# Mutating a nanobody against a DUF721 protein

Our target is a DUF721 domain-containing protein from a Lentimicrobiaceae bacterium.

Target sequence: MNEDGYTLAELINEFYRRHNRESSLDEMKIIESWKSVVGGFIAAHTLDLRITKGILYVKVDADSLRNELMYSKSILLRNINRTTGTNILKDIVLI

Starting nanobody, numbered sequentially along the chain: QVQLQESGGGLVQAGGSLRLSCAASGNIANIRRIGWYRQAPGKERELVASIESSGDTYYADSVKGRFTISRDNAKNTVYLQMNSLKPEDTAVYYCAAVVRYRRSNGDYSITITTYWGQGTQVTVSS

The two are predicted to dock like this:
Amino acid sequence: MNEDGYTLAELINEFYRRHNRESSLDEMKIIESWKSVVGGFIAAHTLDLRITKGILYVKVDADSLRNELMYSKSILLRNINRTTGTNILKDIVLI
Amino acid sequence: QVQLQESGGGLVQAGGSLRLSCAASGNIANIRRIGWYRQAPGKERELVASIESSGDTYYADSVKGRFTISRDNAKNTVYLQMNSLKPEDTAVYYCAAVVRYRRSNGDYSITITTYWGQGTQVTVSS
């Protein structure tokens, strides 16, 4: 391998690095858009928000709100995807 | 890590006022929101008021017009001014900071999490 070329291993590593960055950017878009998707009231009641392996984990400060979001999971997932232009989420889990 | 220290609680007569302080220390640059919660005996913890880094505020209906949340950025301190206090405001008041955490290796991965203070007692006598 010389300075002007890449080995196969290097190309494979760059491919994975690029995909990891793109996934991380999509996660950022989702988390930063939370208030826009759910509105100010739900955002103010949100304690934890994280994405792990395509699952958005949400913790809110009231059981009734958690239950409302649980019943609305499919609509919420669709609205997130539409608002952010992403497709990385598999599910939403209320914790 | 973020550490929060509440102060300003105490005993006050109905109709009186108290000012709670929440001093933040540690890794405070990424705090997105600081809020006050309260918990009375036998009740669930409830959000009272919060202030975002943008300055946007939120108040529970039960305290609107009586409580004011504010921030002193120079002191990294958030205040809750509580006026026209009622016996039903009696509770332990907790400061909570919602923090945006970025992974250390330069990833764009972001987590939102909440740190809690130890609480300060507010007692309003009739």

Every structure and every change in binding here is computed by a predictive model, and none is measured.

## Round 1: Y58W

We begin in CDR2 with Y58W, which is predicted to underperform the starting nanobody. The binder's Tyr58 rests against target Ala44 and hydrogen bonds to target His45. With tryptophan, the model cannot place the binder reliably. Perhaps the larger ring fits poorly, or the hydroxyl is missed. The starting sequence remains our working design.

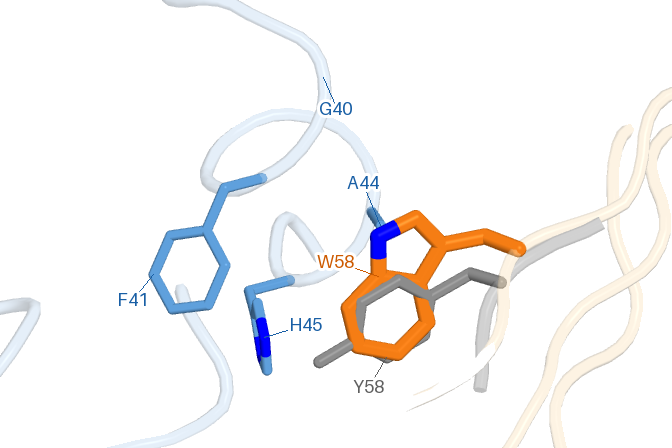
Y58W beside target Gly40, Phe41, Ala44 and His45, with the old side chain in gray, the new one in orange and the target's residues in blue. Throughout, dashed lines are the polar contacts of just the one model drawn; only those that persist from model to model count as bonds in the text.

## Round 2: E52R

Modelling E52R, also in CDR2, suggests poorer binding to the target. The binder's Glu52 forms a salt bridge with target Lys35, and arginine would put a positive charge beside that positive lysine. Repulsion is a reasonable inference, although we have no trustworthy structure of the variant. We keep glutamate.

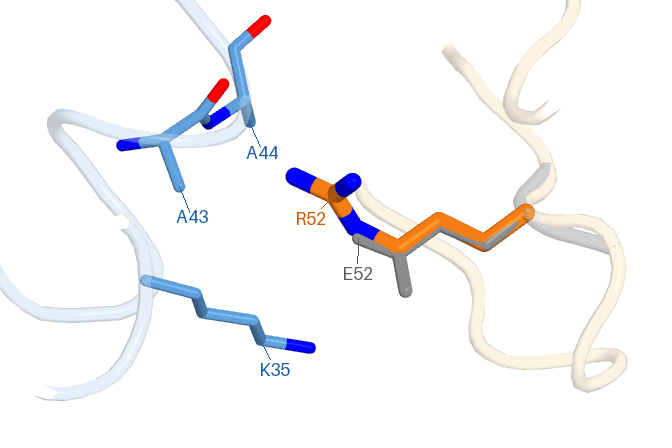
E52R laid onto the earlier design's pose, near target Lys35, Ala43 and Ala44.

## Round 3: Y58S

Introduced into this binder, Y58S is a predicted setback for binding, and we drop it. Serine retains a hydroxyl, but it has no ring to lay against target Ala44 and is probably too short to reach target His45. The modelled complex is again uncertain. With both a larger and a smaller residue faring worse, tyrosine's shape seems to matter.

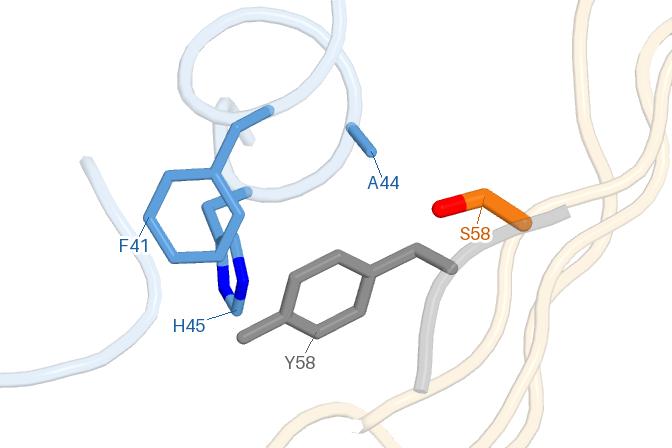
Y58S with target Phe41, Ala44 and His45.

## Round 4: R100N

Now to CDR3, where R100N is predicted to fall short of the working design. The binder's Arg100 makes a salt bridge with target Glu32, which a short, neutral asparagine cannot reproduce. The variant has no dependable placement, so we cannot tell whether charge, length or something else is responsible. Arginine stays.

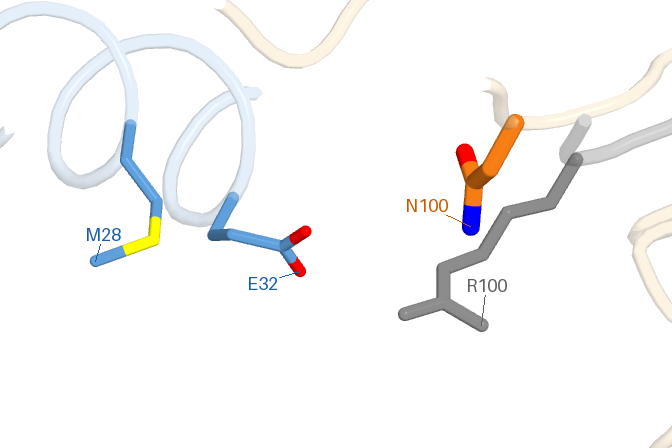
R100N near target Met28 and Glu32.

## Round 5: S54D and I110V

Modelling S54D with I110V suggests better binding to the target. In CDR2, position 54 has no consistent target contact as either serine or aspartate. In CDR3, Val110 sits against target Met28 and Ile31 just as isoleucine did, a hydrophobic side chain on a hydrophobic stretch of helix. The contacts do not explain the gain, and we cannot credit either mutation alone. Both enter the working design.

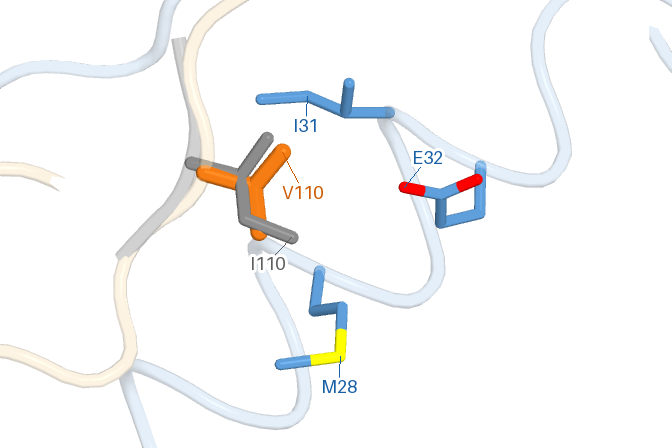
I110V beside target Met28, Ile31 and Glu32.

## Round 6: R33P

Placed in CDR1, R33P is a large setback for predicted binding. The binder's Arg33 hydrogen bonds to the backbone of target Ala43 and Thr46 while leaning on Ala44. Proline cannot donate those bonds and also constrains its own backbone. Either effect could explain why the model finds no convincing arrangement. We keep Arg33.

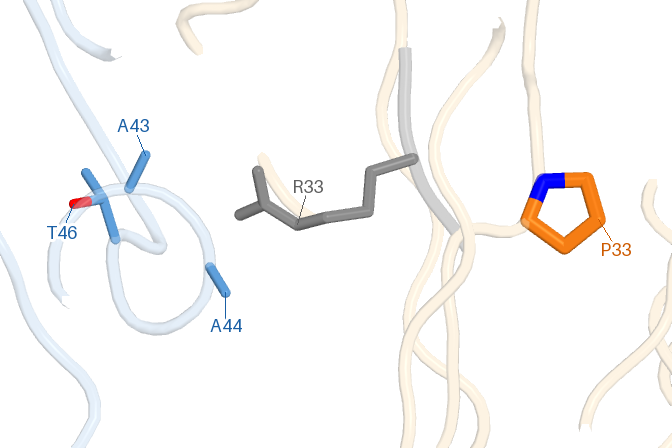
R33P laid onto the earlier design's pose, with target Ala43, Ala44 and Thr46.

## Round 7: Y58L

Against the working design, Y58L is expected to bind less well. The binder's Tyr58 now contacts target Phe41 as well as Ala44 and His45. Leucine holds on to Phe41 but gives up Ala44 and the His45 hydrogen bond, and the binder's framework Leu47 loses Ala44 too. Hydrophobicity alone appears insufficient, so we stay with tyrosine, which offers both a flat ring and a polar tip.

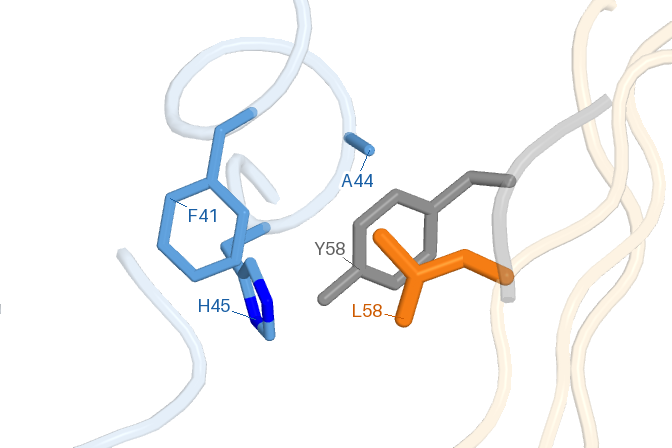
Y58L next to target Phe41, Ala44 and His45.

## Round 8: T114I

The prediction for T114I, in CDR3, points to much poorer binding. The binder's Thr114 lies against target Leu47, hydrogen bonds to that residue's backbone, and uses its own backbone to bond to target Asp48. Isoleucine is also branched, but it is bulkier and lacks the hydroxyl, which plausibly spoils this close polar fit. No reliable complex emerges, and we retain threonine.

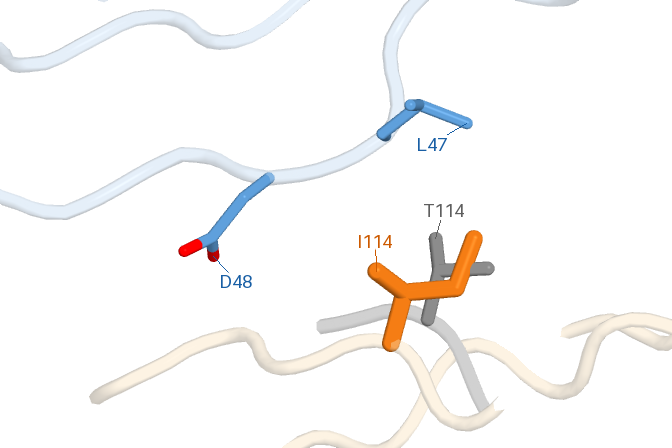
T114I alongside target Leu47 and Asp48.

## Round 9: E52G and D107Y

Introduced together, E52G and D107Y are a predicted setback for binding. Glycine removes the binder's carboxylate that pairs with target Lys35, while tyrosine replaces a CDR3 aspartate with no lasting target contact. It is tempting to blame the missing salt bridge, but the mutations arrive together and the variant's placement is uncertain. Neither is carried forward.

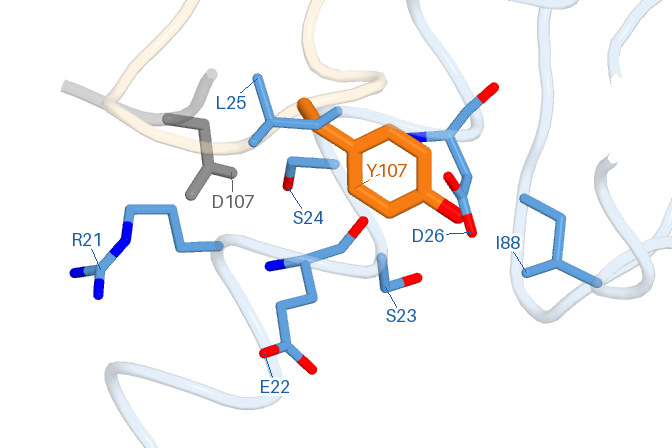
D107Y laid onto the earlier design's pose, near target Arg21 through Asp26 and Ile88.

## Round 10: R102H and D107Q

The CDR3 pair R102H and D107Q is predicted to roughly match the working design. Binder position 102 only grazes target Met28, whether as arginine or histidine. Gln107 picks up a faint contact with target Ser24, while the binder's Tyr108 loses its packing against target Arg21. Such marginal changes fit a neutral outcome, and we leave the working design as it is.

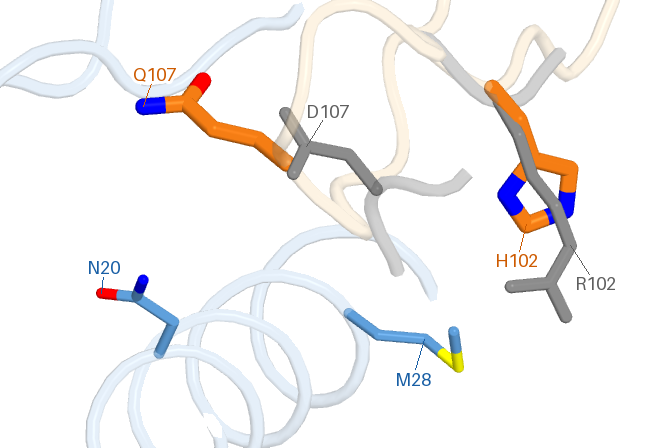
D107Q and R102H with target Asn20 and Met28.

## Round 11: G106R

Modelling G106R suggests much better binding to the target. This CDR3 glycine has no stable target contact, and even arginine merely brushes target Arg21. But notice its neighbours in the binder: Arg103 gains a salt bridge with target Glu27, Asp107 settles against target Ser24, and the backbone of Tyr108 hydrogen bonds to that same serine.

The benefit therefore looks indirect. Replacing a flexible glycine may favor a loop shape that presents these residues to the target's helix. Arg106 joins the working design.

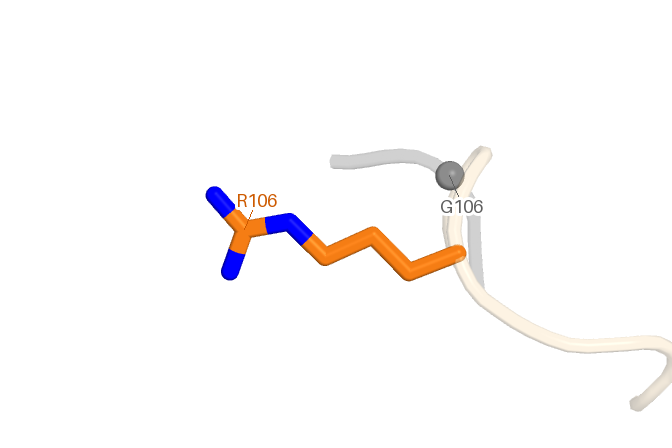
G106R, with no target residue close enough to be drawn.

## Round 12: R33H

Brought into this binder, R33H is a major predicted setback, and we discard it. Histidine can donate hydrogen bonds, but it is shorter than arginine and usually uncharged. As with proline, the model cannot settle on a complex. Taken together, these results suggest that the binder needs arginine's reach and donor groups to engage the backbone of target Ala43 and Thr46.

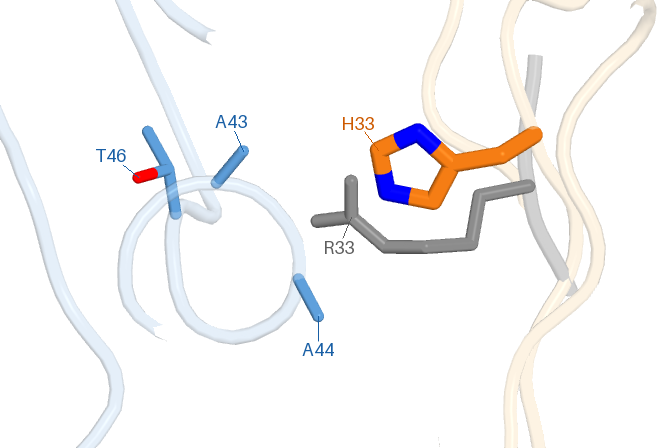
R33H near target Ala43, Ala44 and Thr46.

## Round 13: I112L

Set against the working design, I112L is predicted to outperform it. Before and after, this CDR3 residue nestles against target Ile31 and Leu49 and pairs backbone to backbone with Leu49, on a target strand. Leucine branches farther from the backbone and may fit the hydrophobic surface more comfortably, though the unchanged contacts cannot confirm that. We carry Leu112 forward.

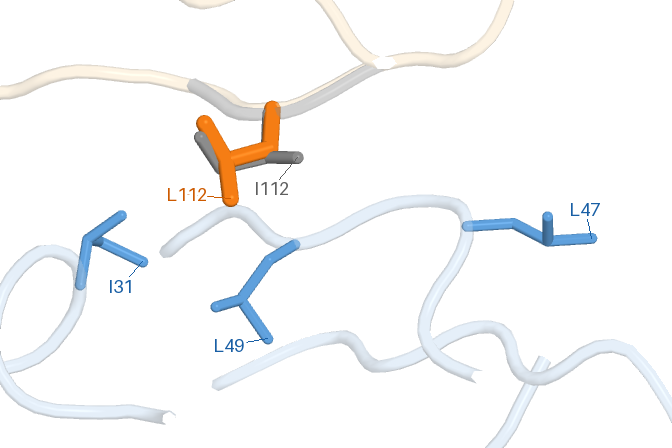
I112L among target Ile31, Leu47 and Leu49.

## Round 14: R100L and T111S

The calculation for R100L with T111S suggests poorer binding. Binder position 100 trades its salt bridge with target Glu32 for packing against target Met28, while Ser111 keeps threonine's contact with target Arg50. Elsewhere, the binder's Arg103 lets go of target Glu27 and Ile51, and its Tyr108 leaves target Leu25, although framework Tyr37 gains contact with target Leu47. CDR3 seems to loosen, but we cannot assign that to one mutation. We keep neither.

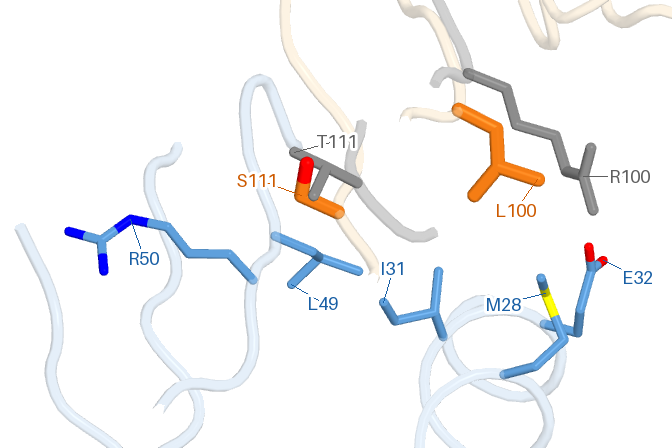
R100L and T111S with target Met28, Ile31, Glu32, Leu49 and Arg50.

## Round 15: Y108P and T113K

Introduced into CDR3, Y108P and T113K are a large setback for predicted binding. The binder's Tyr108 spreads across target Arg21, Ser24 and Leu25, with a backbone hydrogen bond to Ser24, whereas proline retains only the Ser24 packing. Its Thr113 hydrogen bonds to target Asp48, whereas lysine just skims target Leu47 and Asp48.

The binder's Thr114 gains a backbone bond to target Leu47, but its Arg103 salt bridge and Ser109 packing with target Glu27 disappear. Either mutation could be costly, and both are dropped.

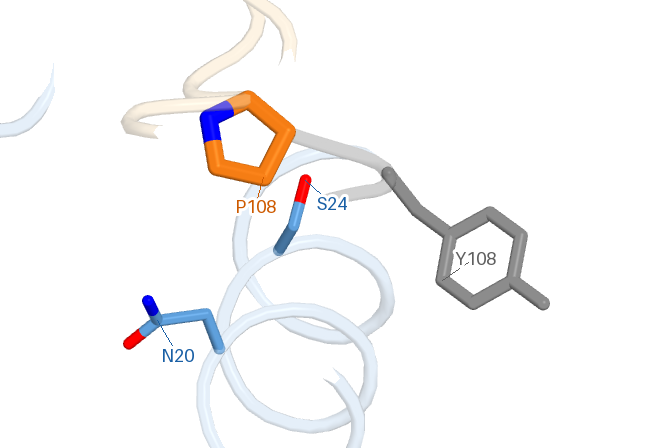
Y108P near target Asn20 and Ser24, with the old binder laid onto the new pose.

## Round 16: V110S and T111D

V110S with T111D is predicted to fall far below the working design, so neither is kept. The binder's Val110 presses against target Ile31, while the smaller, polar serine hardly reaches that residue or Met28. Asp111 still lies against target Arg50, but forms no salt bridge despite the opposite charges. Hydrogen bonds from binder Tyr108 to target Ser24 and binder Ser109 to target Glu27 also go. Lost hydrophobic packing is a plausible cause, though this round does not isolate it.

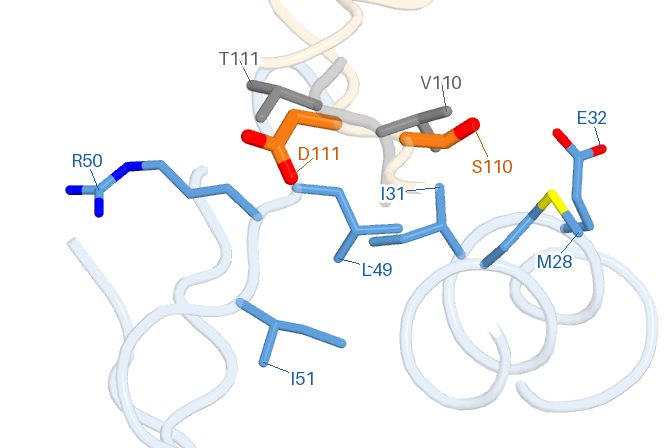
V110S and T111D beside target Met28, Ile31, Glu32, Leu49, Arg50 and Ile51.

## Round 17: T113K

Modelling T113K alone suggests much poorer binding. You might expect lysine to pair with target Asp48, yet it again makes only glancing contact, and threonine's hydrogen bond is gone. The binder's Tyr37 and Thr114 gain contacts with target Leu47, but its Arg103 loses target Glu27 and Ile51, and its Ser109 loses the Glu27 hydrogen bond.

A short polar side chain apparently suits this position, so threonine stays. Lysine alone is enough for a large predicted loss, which leaves the effect of Y108P in round 15 unresolved.

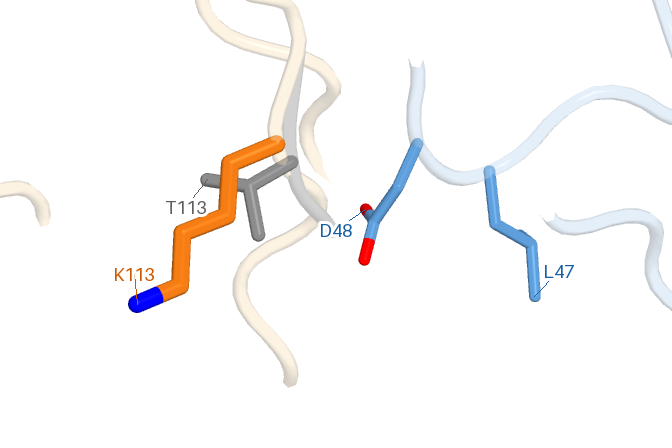
T113K next to target Leu47 and Asp48.

## Round 18: E52D and R100L

Introduced together, E52D and R100L are about neutral for predicted binding. The binder's Asp52 preserves the salt bridge with target Lys35, and its Asp54 now joins in. Leu100 gives up the bridge to target Glu32, only brushing that residue and Ile31. Binder Tyr37 and Thr114 gain contacts with target Leu47, while binder Arg103 loses target Glu27 and Ile51, and binder Tyr108 loses target Arg21.

Gains around the lysine may offset the losses in CDR3, so Arg100 seems replaceable in some settings. The working design is unchanged.

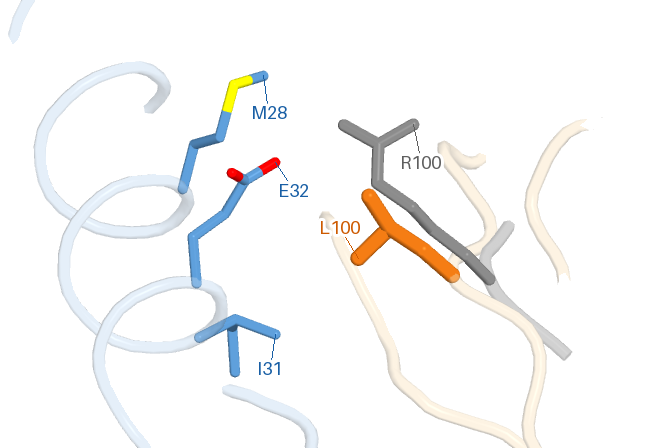
R100L near target Met28, Ile31 and Glu32.

## The design with S54D, G106R, I110V and I112L

Our best design is the one from round 13. Its modelled interface is confident, and its predicted binding is far better than that of the starting nanobody.

Final sequence: QVQLQESGGGLVQAGGSLRLSCAASGNIANIRRIGWYRQAPGKERELVASIESDGDTYYADSVKGRFTISRDNAKNTVYLQMNSLKPEDTAVYYCAAVVRYRRSNRDYSVTLTTYWGQGTQVTVSS

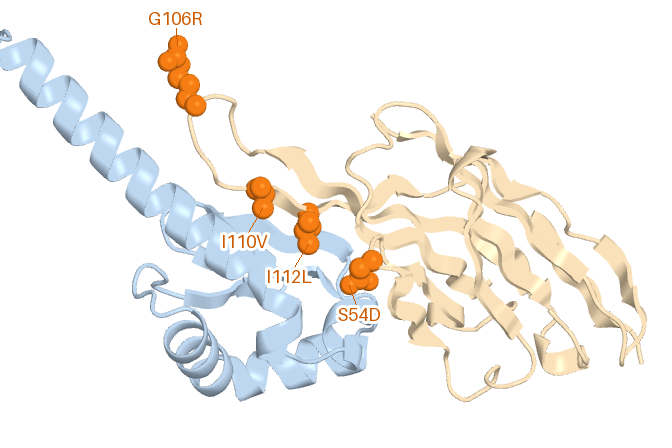
The whole final complex, with the target in pale blue, the binder in pale orange and the side chains changed by S54D, G106R, I110V and I112L as orange spheres.

So what does this target want from a binder? The predictions favor a CDR3 that runs along the target strand from Leu47 to Arg50. They prefer leucine at binder position 112, against target Ile31 and Leu49, with a hydrophobic neighbour such as valine at 110. At 113 and 114 they favor short, hydrogen-bonding threonines facing target Asp48 and Leu47. At 106 they favor arginine over glycine, apparently because it helps the surrounding loop meet target Ser24 and Glu27.

Outside CDR3, they favor the binder's long Arg33 reaching the backbone of target Ala43 and Thr46, and its Tyr58 against target Phe41, Ala44 and His45. An acidic residue at binder position 52 suits target Lys35. Arginine at 100 suits target Glu32, though that preference is less strict.

The predictions argue against proline or histidine at binder position 33, a reversed charge at 52, replacing Tyr58, lysine at 113 and isoleucine at 114. They also caution against adding a charge simply because the target offers an opposite one nearby, since neither Asp111 nor Lys113 forms the salt bridge you might expect.